A histidine in a surface loop sits at the center of this site on a DUF3718 domain-containing protein from Gammaproteobacteria, where it meets both the heavy chain (HC) and the light chain (LC) of an antibody Fv. All structures and binding outcomes here are computational estimates, and none has been measured.

Target: MKPLNLCFVILFFSLPIMANEFSQANKLSKTPGFDKIKLTYEKCVLTKGVRFAKVSTLSETIKFAPLACKRELLAIRKFFLHSAFKQAVIIELVDSIRAGVEIDLINTVYKERLKYVK

Starting Fv: VH: EVQLVESGGALVQPGRSLRLSCAASGFTLGVIYSHWVRQAPGKGLEWVSGIFENVGFAGYADSVKGRFTISRDNAKNSLYLQVNSLRAEDTALYYCVKIAYYYDSPTVAVILEMYWGQGTLVTVSS VL: DIVMTQFPLSLPVTPGEPASISCRSSQSLQNIDGDNLLDWYLQKPGQSPQLLIYLASDRASGVPDRFSGSGSGTDFTLKISRVEAEDVGVYYCMQAYDDHTFGQGTRLEIK

Numbering runs sequentially along each chain. Antibody residues are marked HC or LC, and unmarked residues belong to the target.

The central histidine, H82, hydrogen-bonds to LC D39 and, through its backbone, to HC H35. The HC loops also cover F79 on the preceding helix and a hydrophobic patch around L28 and F85. LC D33 and LC D99 form salt bridges with R77 and K86, respectively. This design is the first lead, and each variant is built on the current lead and compared with it.

## Variant 1

HC Y33V/F57D/Y103V with LC D99Q scores far below the lead. Originally, HC Y33 hydrogen-bonds to the F79 backbone, HC F57 covers Q24, A84 and F85, HC Y103 lies along K36, I37, T40 and F79, and LC D99 pairs with K86. The variant cannot be placed reliably on the target, so its contacts are unknown. Giving up so much aromatic surface along with a salt bridge is a plausible cause.

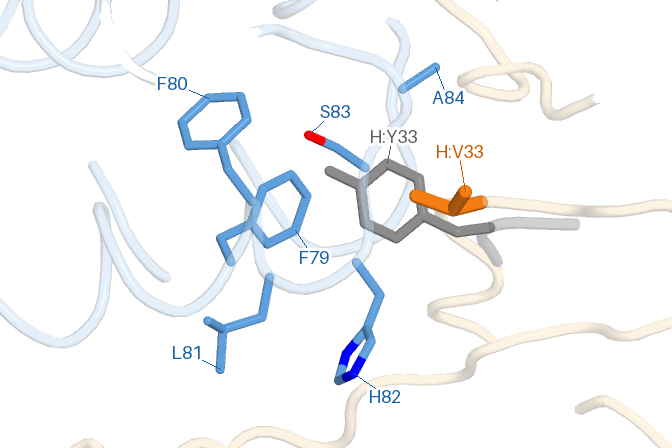
HC Y33V beside target F79 through A84, with the old side chain gray, the new one orange and target residues blue. The close-ups each come from a single predicted structure, whose polar contacts are dashed; only those that persist from model to model count as bonds in the text.

## Variant 2

Computed binding goes down sharply with HC Y33N/G50F/V110D and LC I32V. No dependable complex emerges. The mutations remove the HC Y33 ring, add bulk near A84, put a charge beside F79 and shorten the side chain touching I91. Any of these could contribute.

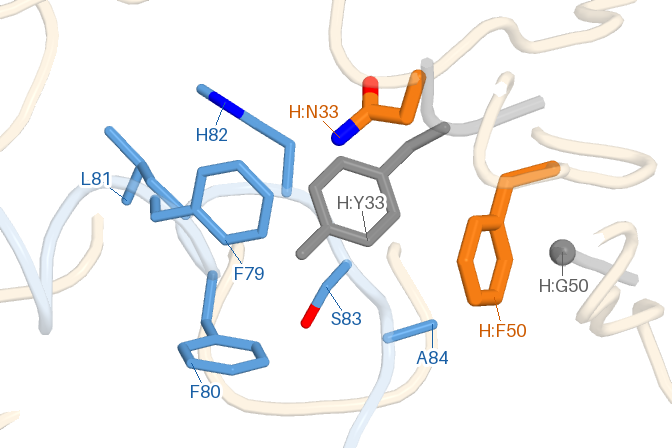
HC Y33N/G50F near the target segment from F79 to A84.

## Variant 3

HC F52Y/G59D with LC D33S/D98N is a far poorer predicted binder, again with no trustworthy placement. In the lead, HC F52 rests against L28, T31 and F85, HC G59 grazes A84, LC D33 pairs with R77, and LC D98 contacts K86 and the Q87 backbone. Added polarity near the hydrophobic patch and lost charge near the basic residues are both suspects.

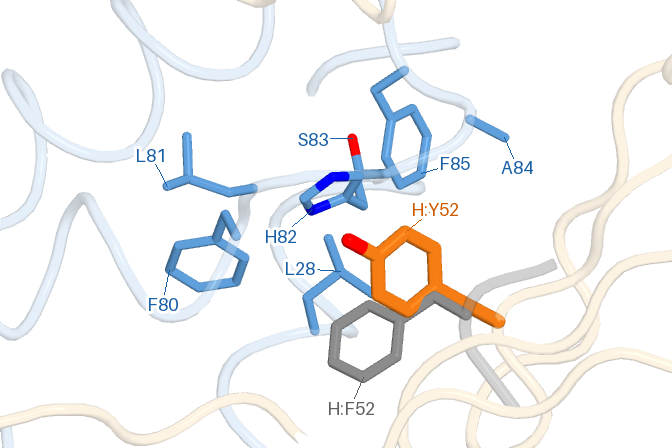
HC F52Y with target L28 and F80 through F85.

## Variant 4

HC V110D alone is predicted to be very harmful. The valine nestles among A75, K78 and F79, while the aspartate variant has no clear binding position. A neighboring lysine might seem to invite an acid, but much of a lysine side chain is hydrocarbon, and a carboxylate here would probably lose water without adequate compensation. This mutation could suffice to explain variant 2, though that does not clear its companions.

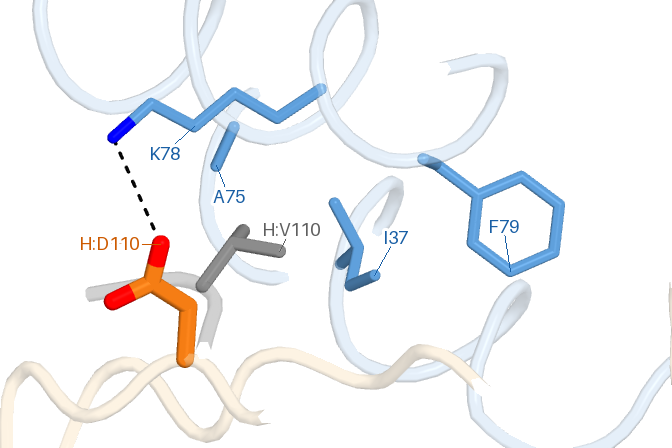
HC V110D among target I37, A75, K78 and F79.

## Variant 5

LC A96L scores above the lead and is carried forward. Alanine only brushes H82 and Q87, whereas leucine reaches far enough to press against H82, apparently filling spare room. Nearby, HC L112 also meets H82 and LC L37 gains L81. HC Y101 moves its hydrogen bond from the backbone of L81 to that of F79, and HC V110 loses touch with K78.

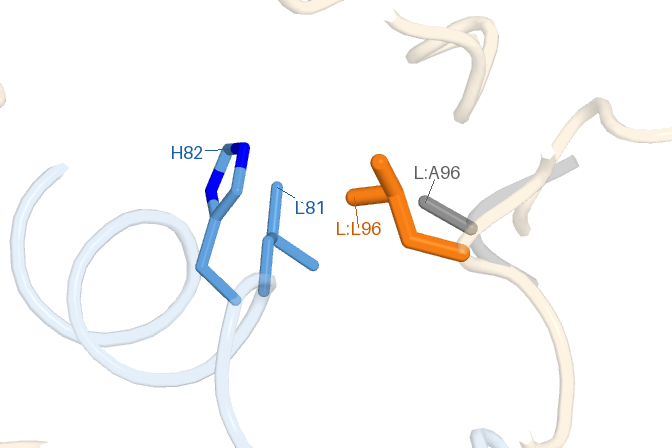
LC A96L beside target L81 and H82.

## Variant 6

HC F57H leaves computed binding about level and is not adopted. Phenylalanine touches Q24 and F85 in the current lead, and histidine retains only F85. A smaller, more polar ring seems sufficient here, and the Q24 contact looks dispensable.

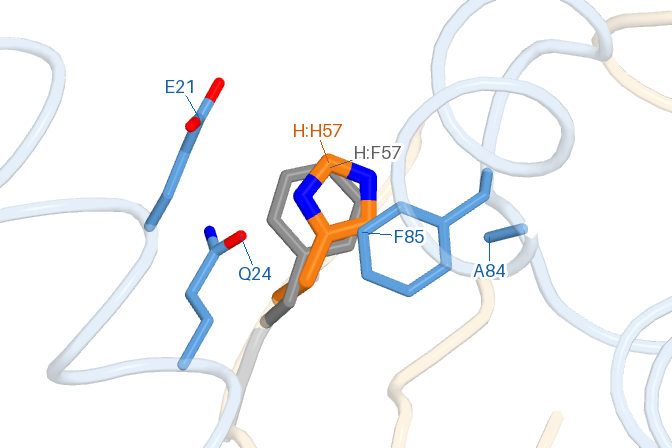
HC F57H with target E21, Q24, A84 and F85.

## Variant 7

HC Y101H/Y103V with LC I32L/L37G is far inferior by the score. In the lead, HC Y101 holds F79, HC Y103 lines the helix carrying I37, LC I32 touches I91, and LC L37 spans L81 and Q87. Glycine removes that last side chain entirely while both tyrosines shrink. Lost packing is a reasonable guess, but the modelled complex is too uncertain to confirm it.

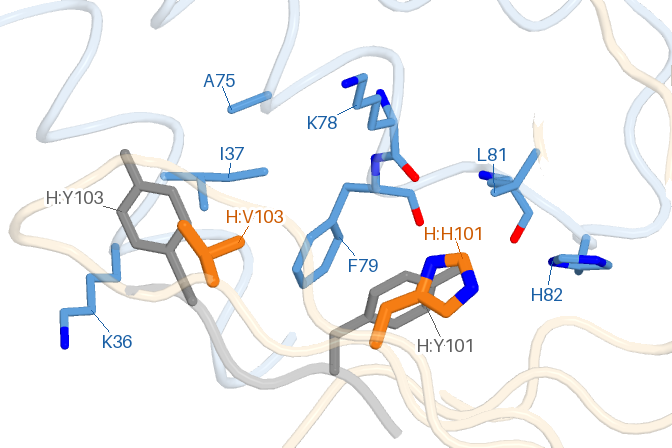
HC Y101H/Y103V near target K36, I37, K78, F79 and H82.

## Variant 8

HC Y33H/V108L is a better predicted binder, and both mutations join LC A96L in the lead. HC H33 preserves the tyrosine's hydrogen bond to the F79 backbone and its contacts with H82 and S83. HC L108 touches R71 and E72, as valine did. The gains appear nearby: HC H35 reaches S83, HC Y101 hydrogen-bonds to the K78 backbone, and HC V110 regains K78. The loops may settle more closely, though neither mutation can be credited alone.

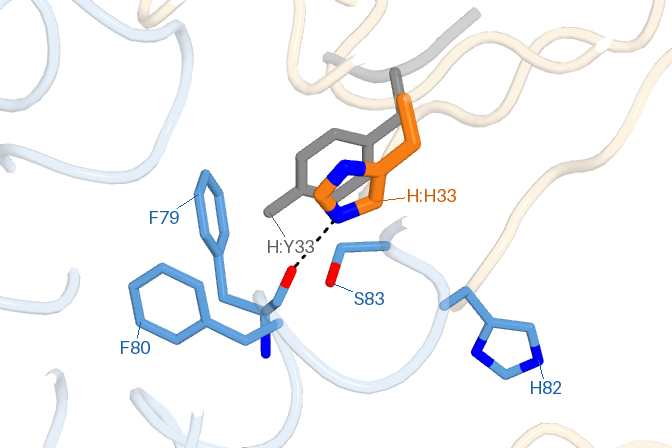
HC Y33H beside target F79, F80, H82 and S83.

## Variant 9

HC N54S/Y103V is predicted to be harmless but no help, so the lead stands. HC S54 keeps the asparagine's contact with T31 and adds a hydrogen bond to it. HC V103 gives up K36 and a hydrogen bond to T40, keeps I37 and gains F79, while HC S105 picks up K36. These trades may cancel. They also suggest that HC Y103V alone does not explain variants 1 and 7.

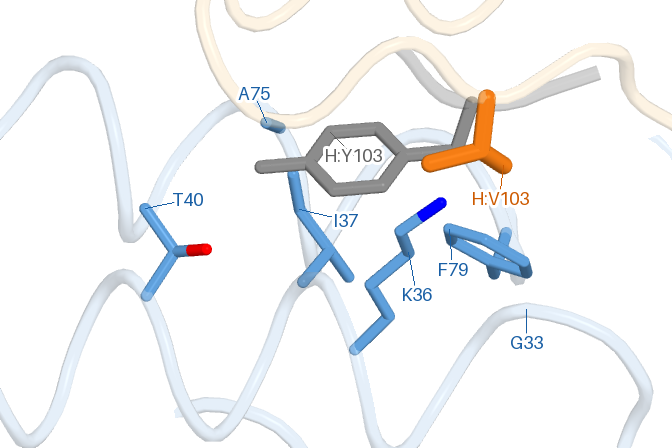
HC Y103V with target K36, I37, T40 and F79.

## Variant 10

With HC G30F/G59Y and LC Y97Q/H100Q, computed binding goes down steeply. HC F30 finds no stable partner, although HC Y59 reaches well beyond the glycine, covering A84 and F85 and hydrogen-bonding to E21 and the K86 backbone. Meanwhile, the LC glutamines lose the hydrogen bonds their predecessors made to the backbones of Q87 and S83. New contacts at one spot evidently need not repay disruption along the central loop.

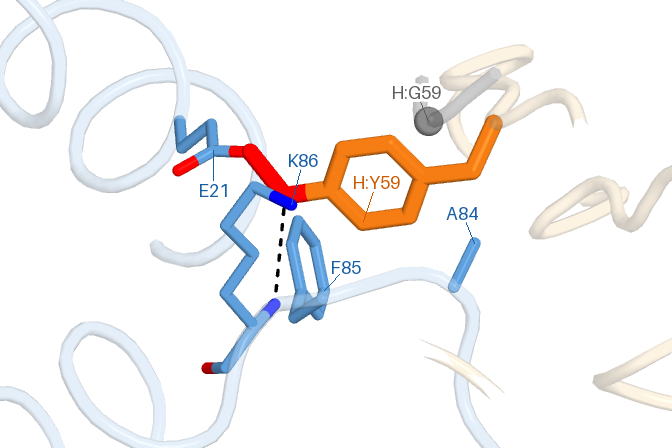
HC G59Y near target E21, A84, F85 and K86.

## Variant 11

HC F57H, now on the newer lead, again scores about the same and is set aside. Histidine keeps F85 and exchanges Q24 for A84, reinforcing the impression that either ring serves.

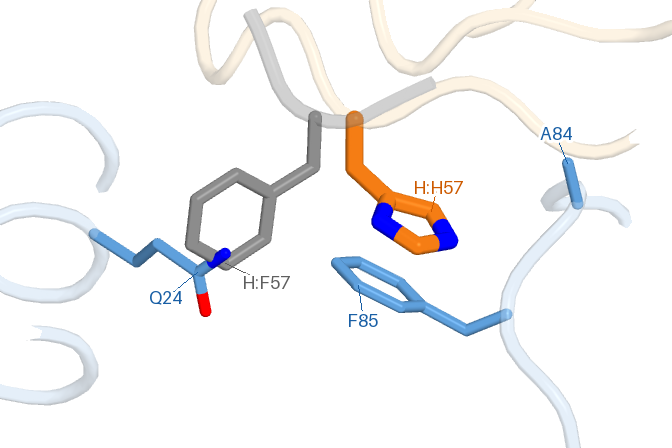
HC F57H beside target Q24, A84 and F85.

## Variant 12

HC F52S is roughly equivalent by the score, leaving the lead unchanged. Phenylalanine touches L28, F80 and F85, but serine reaches only L28. New contacts elsewhere, including a hydrogen bond from the HC G56 backbone to Q24, may compensate. Even a well-packed aromatic can be replaceable.

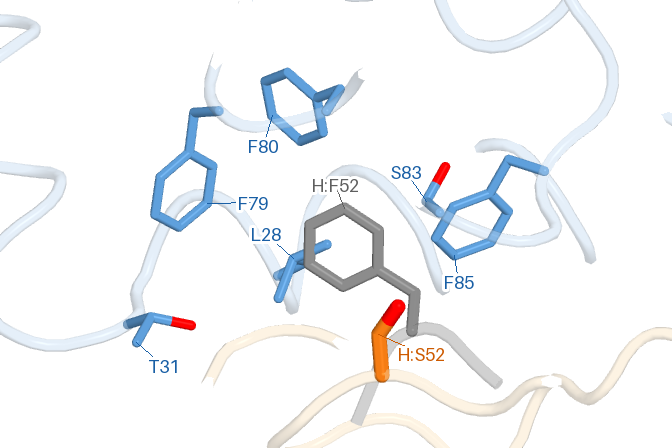
HC F52S with target L28, T31, F80 and F85.

## Variant 13

HC L112F with LC I32L/D35N/D98Q scores below the lead. HC F112 keeps H82 and adds L81, and LC L32 still touches I91. However, LC N35 loses the aspartate's contact with L81, while LC Q98 loses the Q87 backbone hydrogen bond and only skims K86. Removing acids opposite a basic surface may be the cost, but the mutations are not separated.

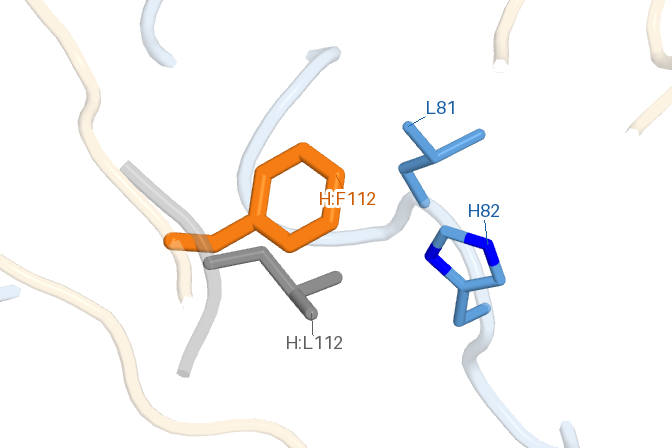
HC L112F beside target L81 and H82.

## Variant 14

Computed binding goes up with HC I32V/N54S/F57H/Y103V, which becomes the current lead. HC V32 touches T31 where isoleucine touched F79. HC S54 hydrogen-bonds to T31 and reaches K30, HC H57 covers A84 and F85, and HC V103 fits among G33, K36, I37 and F79.

The last three mutations were neutral in variants 9 and 11, making HC I32V a tempting explanation. It is never tested alone, however, and the benefit may depend on the combination fitting more closely from K30 to I37.

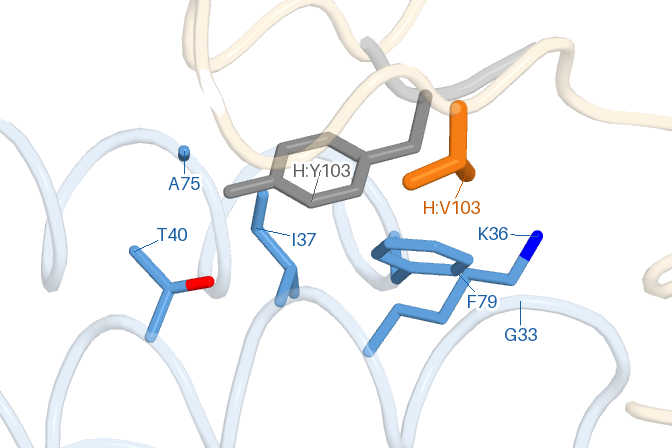
HC Y103V among target G33, K36, I37 and F79.

## Variant 15

HC H33Y/S105P is a poorer predicted binder and is dropped. The restored tyrosine makes the same contacts as histidine, and proline trades the serine's K36 contact for I37 and T40. Elsewhere, HC I99 loses H82, although HC Y101 gains a hydrogen bond to it. A preference for HC H33 would agree with variant 8, but proline's constraint on the loop could equally be responsible.

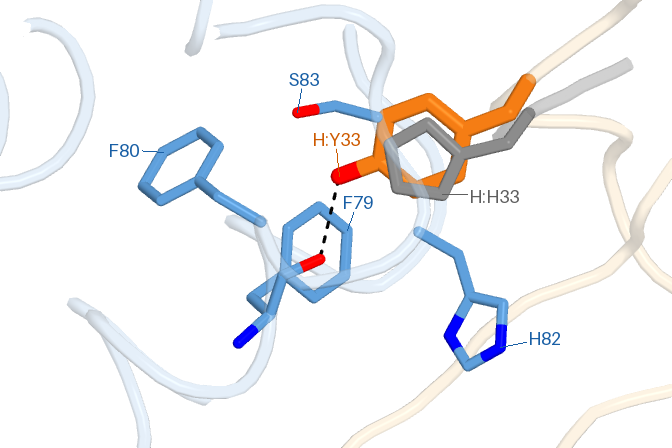
HC H33Y near target F79, F80, H82 and S83.

## Variant 16

LC Y97R scores on a par with the lead and is not kept. Arginine largely gives up the tyrosine's contact with Q87. LC D98 loses its hydrogen bond to the Q87 backbone but forms a salt bridge with K86, possibly an even exchange.

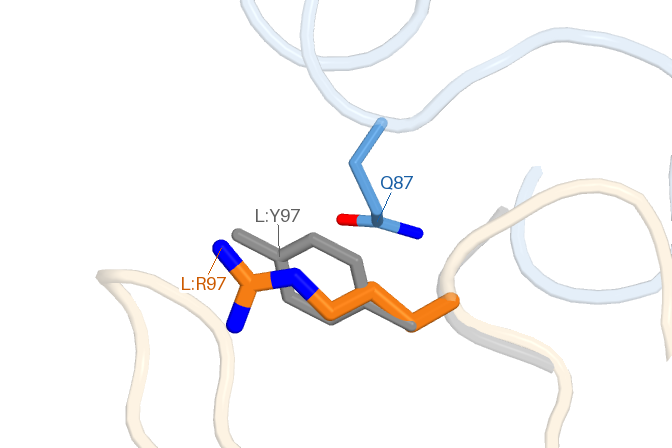
LC Y97R beside target Q87.

## The resulting design

Variant 14 is the best overall and scores far above the start. It carries HC I32V/Y33H/N54S/F57H/Y103V/V108L and LC A96L.

Final Fv: VH: EVQLVESGGALVQPGRSLRLSCAASGFTLGVVHSHWVRQAPGKGLEWVSGIFESVGHAGYADSVKGRFTISRDNAKNSLYLQVNSLRAEDTALYYCVKIAYYVDSPTLAVILEMYWGQGTLVTVSS VL: DIVMTQFPLSLPVTPGEPASISCRSSQSLQNIDGDNLLDWYLQKPGQSPQLLIYLASDRASGVPDRFSGSGSGTDFTLKISRVEAEDVGVYYCMQLYDDHTFGQGTRLEIK

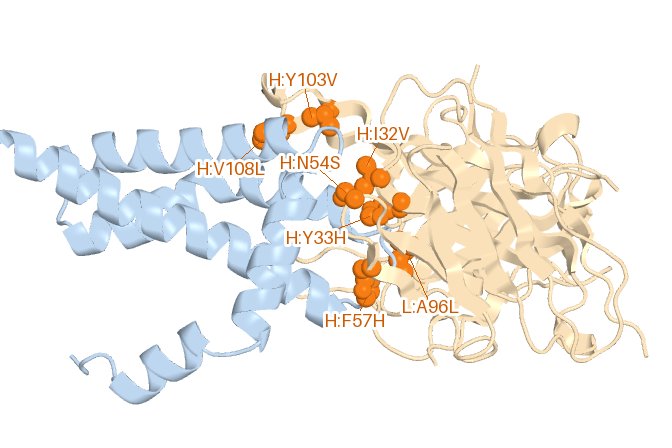
The final complex, with the target pale blue, the antibody pale orange and side chains that differ from the start as orange spheres.

The predictions favor a binder that encloses H82, with polar partners at HC H35 and LC D39 and aliphatic packing from HC I99, HC L112 and LC L96. Leucine at LC 96 is the only improvement traced to a single mutation. Around K78 and F79, they favor rings that hydrogen-bond to the target backbone, as HC H33 and HC Y101 do, beside compact hydrophobic residues at HC 103 and HC 110. Small side chains at HC 32 and HC 54 suit the T31 region in combination, while HC 52, HC 57 and LC 97 tolerate some change.

The clearest thing to avoid is an acid at HC 110. With less certainty, since the evidence comes from grouped mutations, the predictions also favor keeping the LC aspartates facing R77 and K86, retaining a ring at HC 33 and leucine at LC 37, and leaving the HC glycines near A84 small.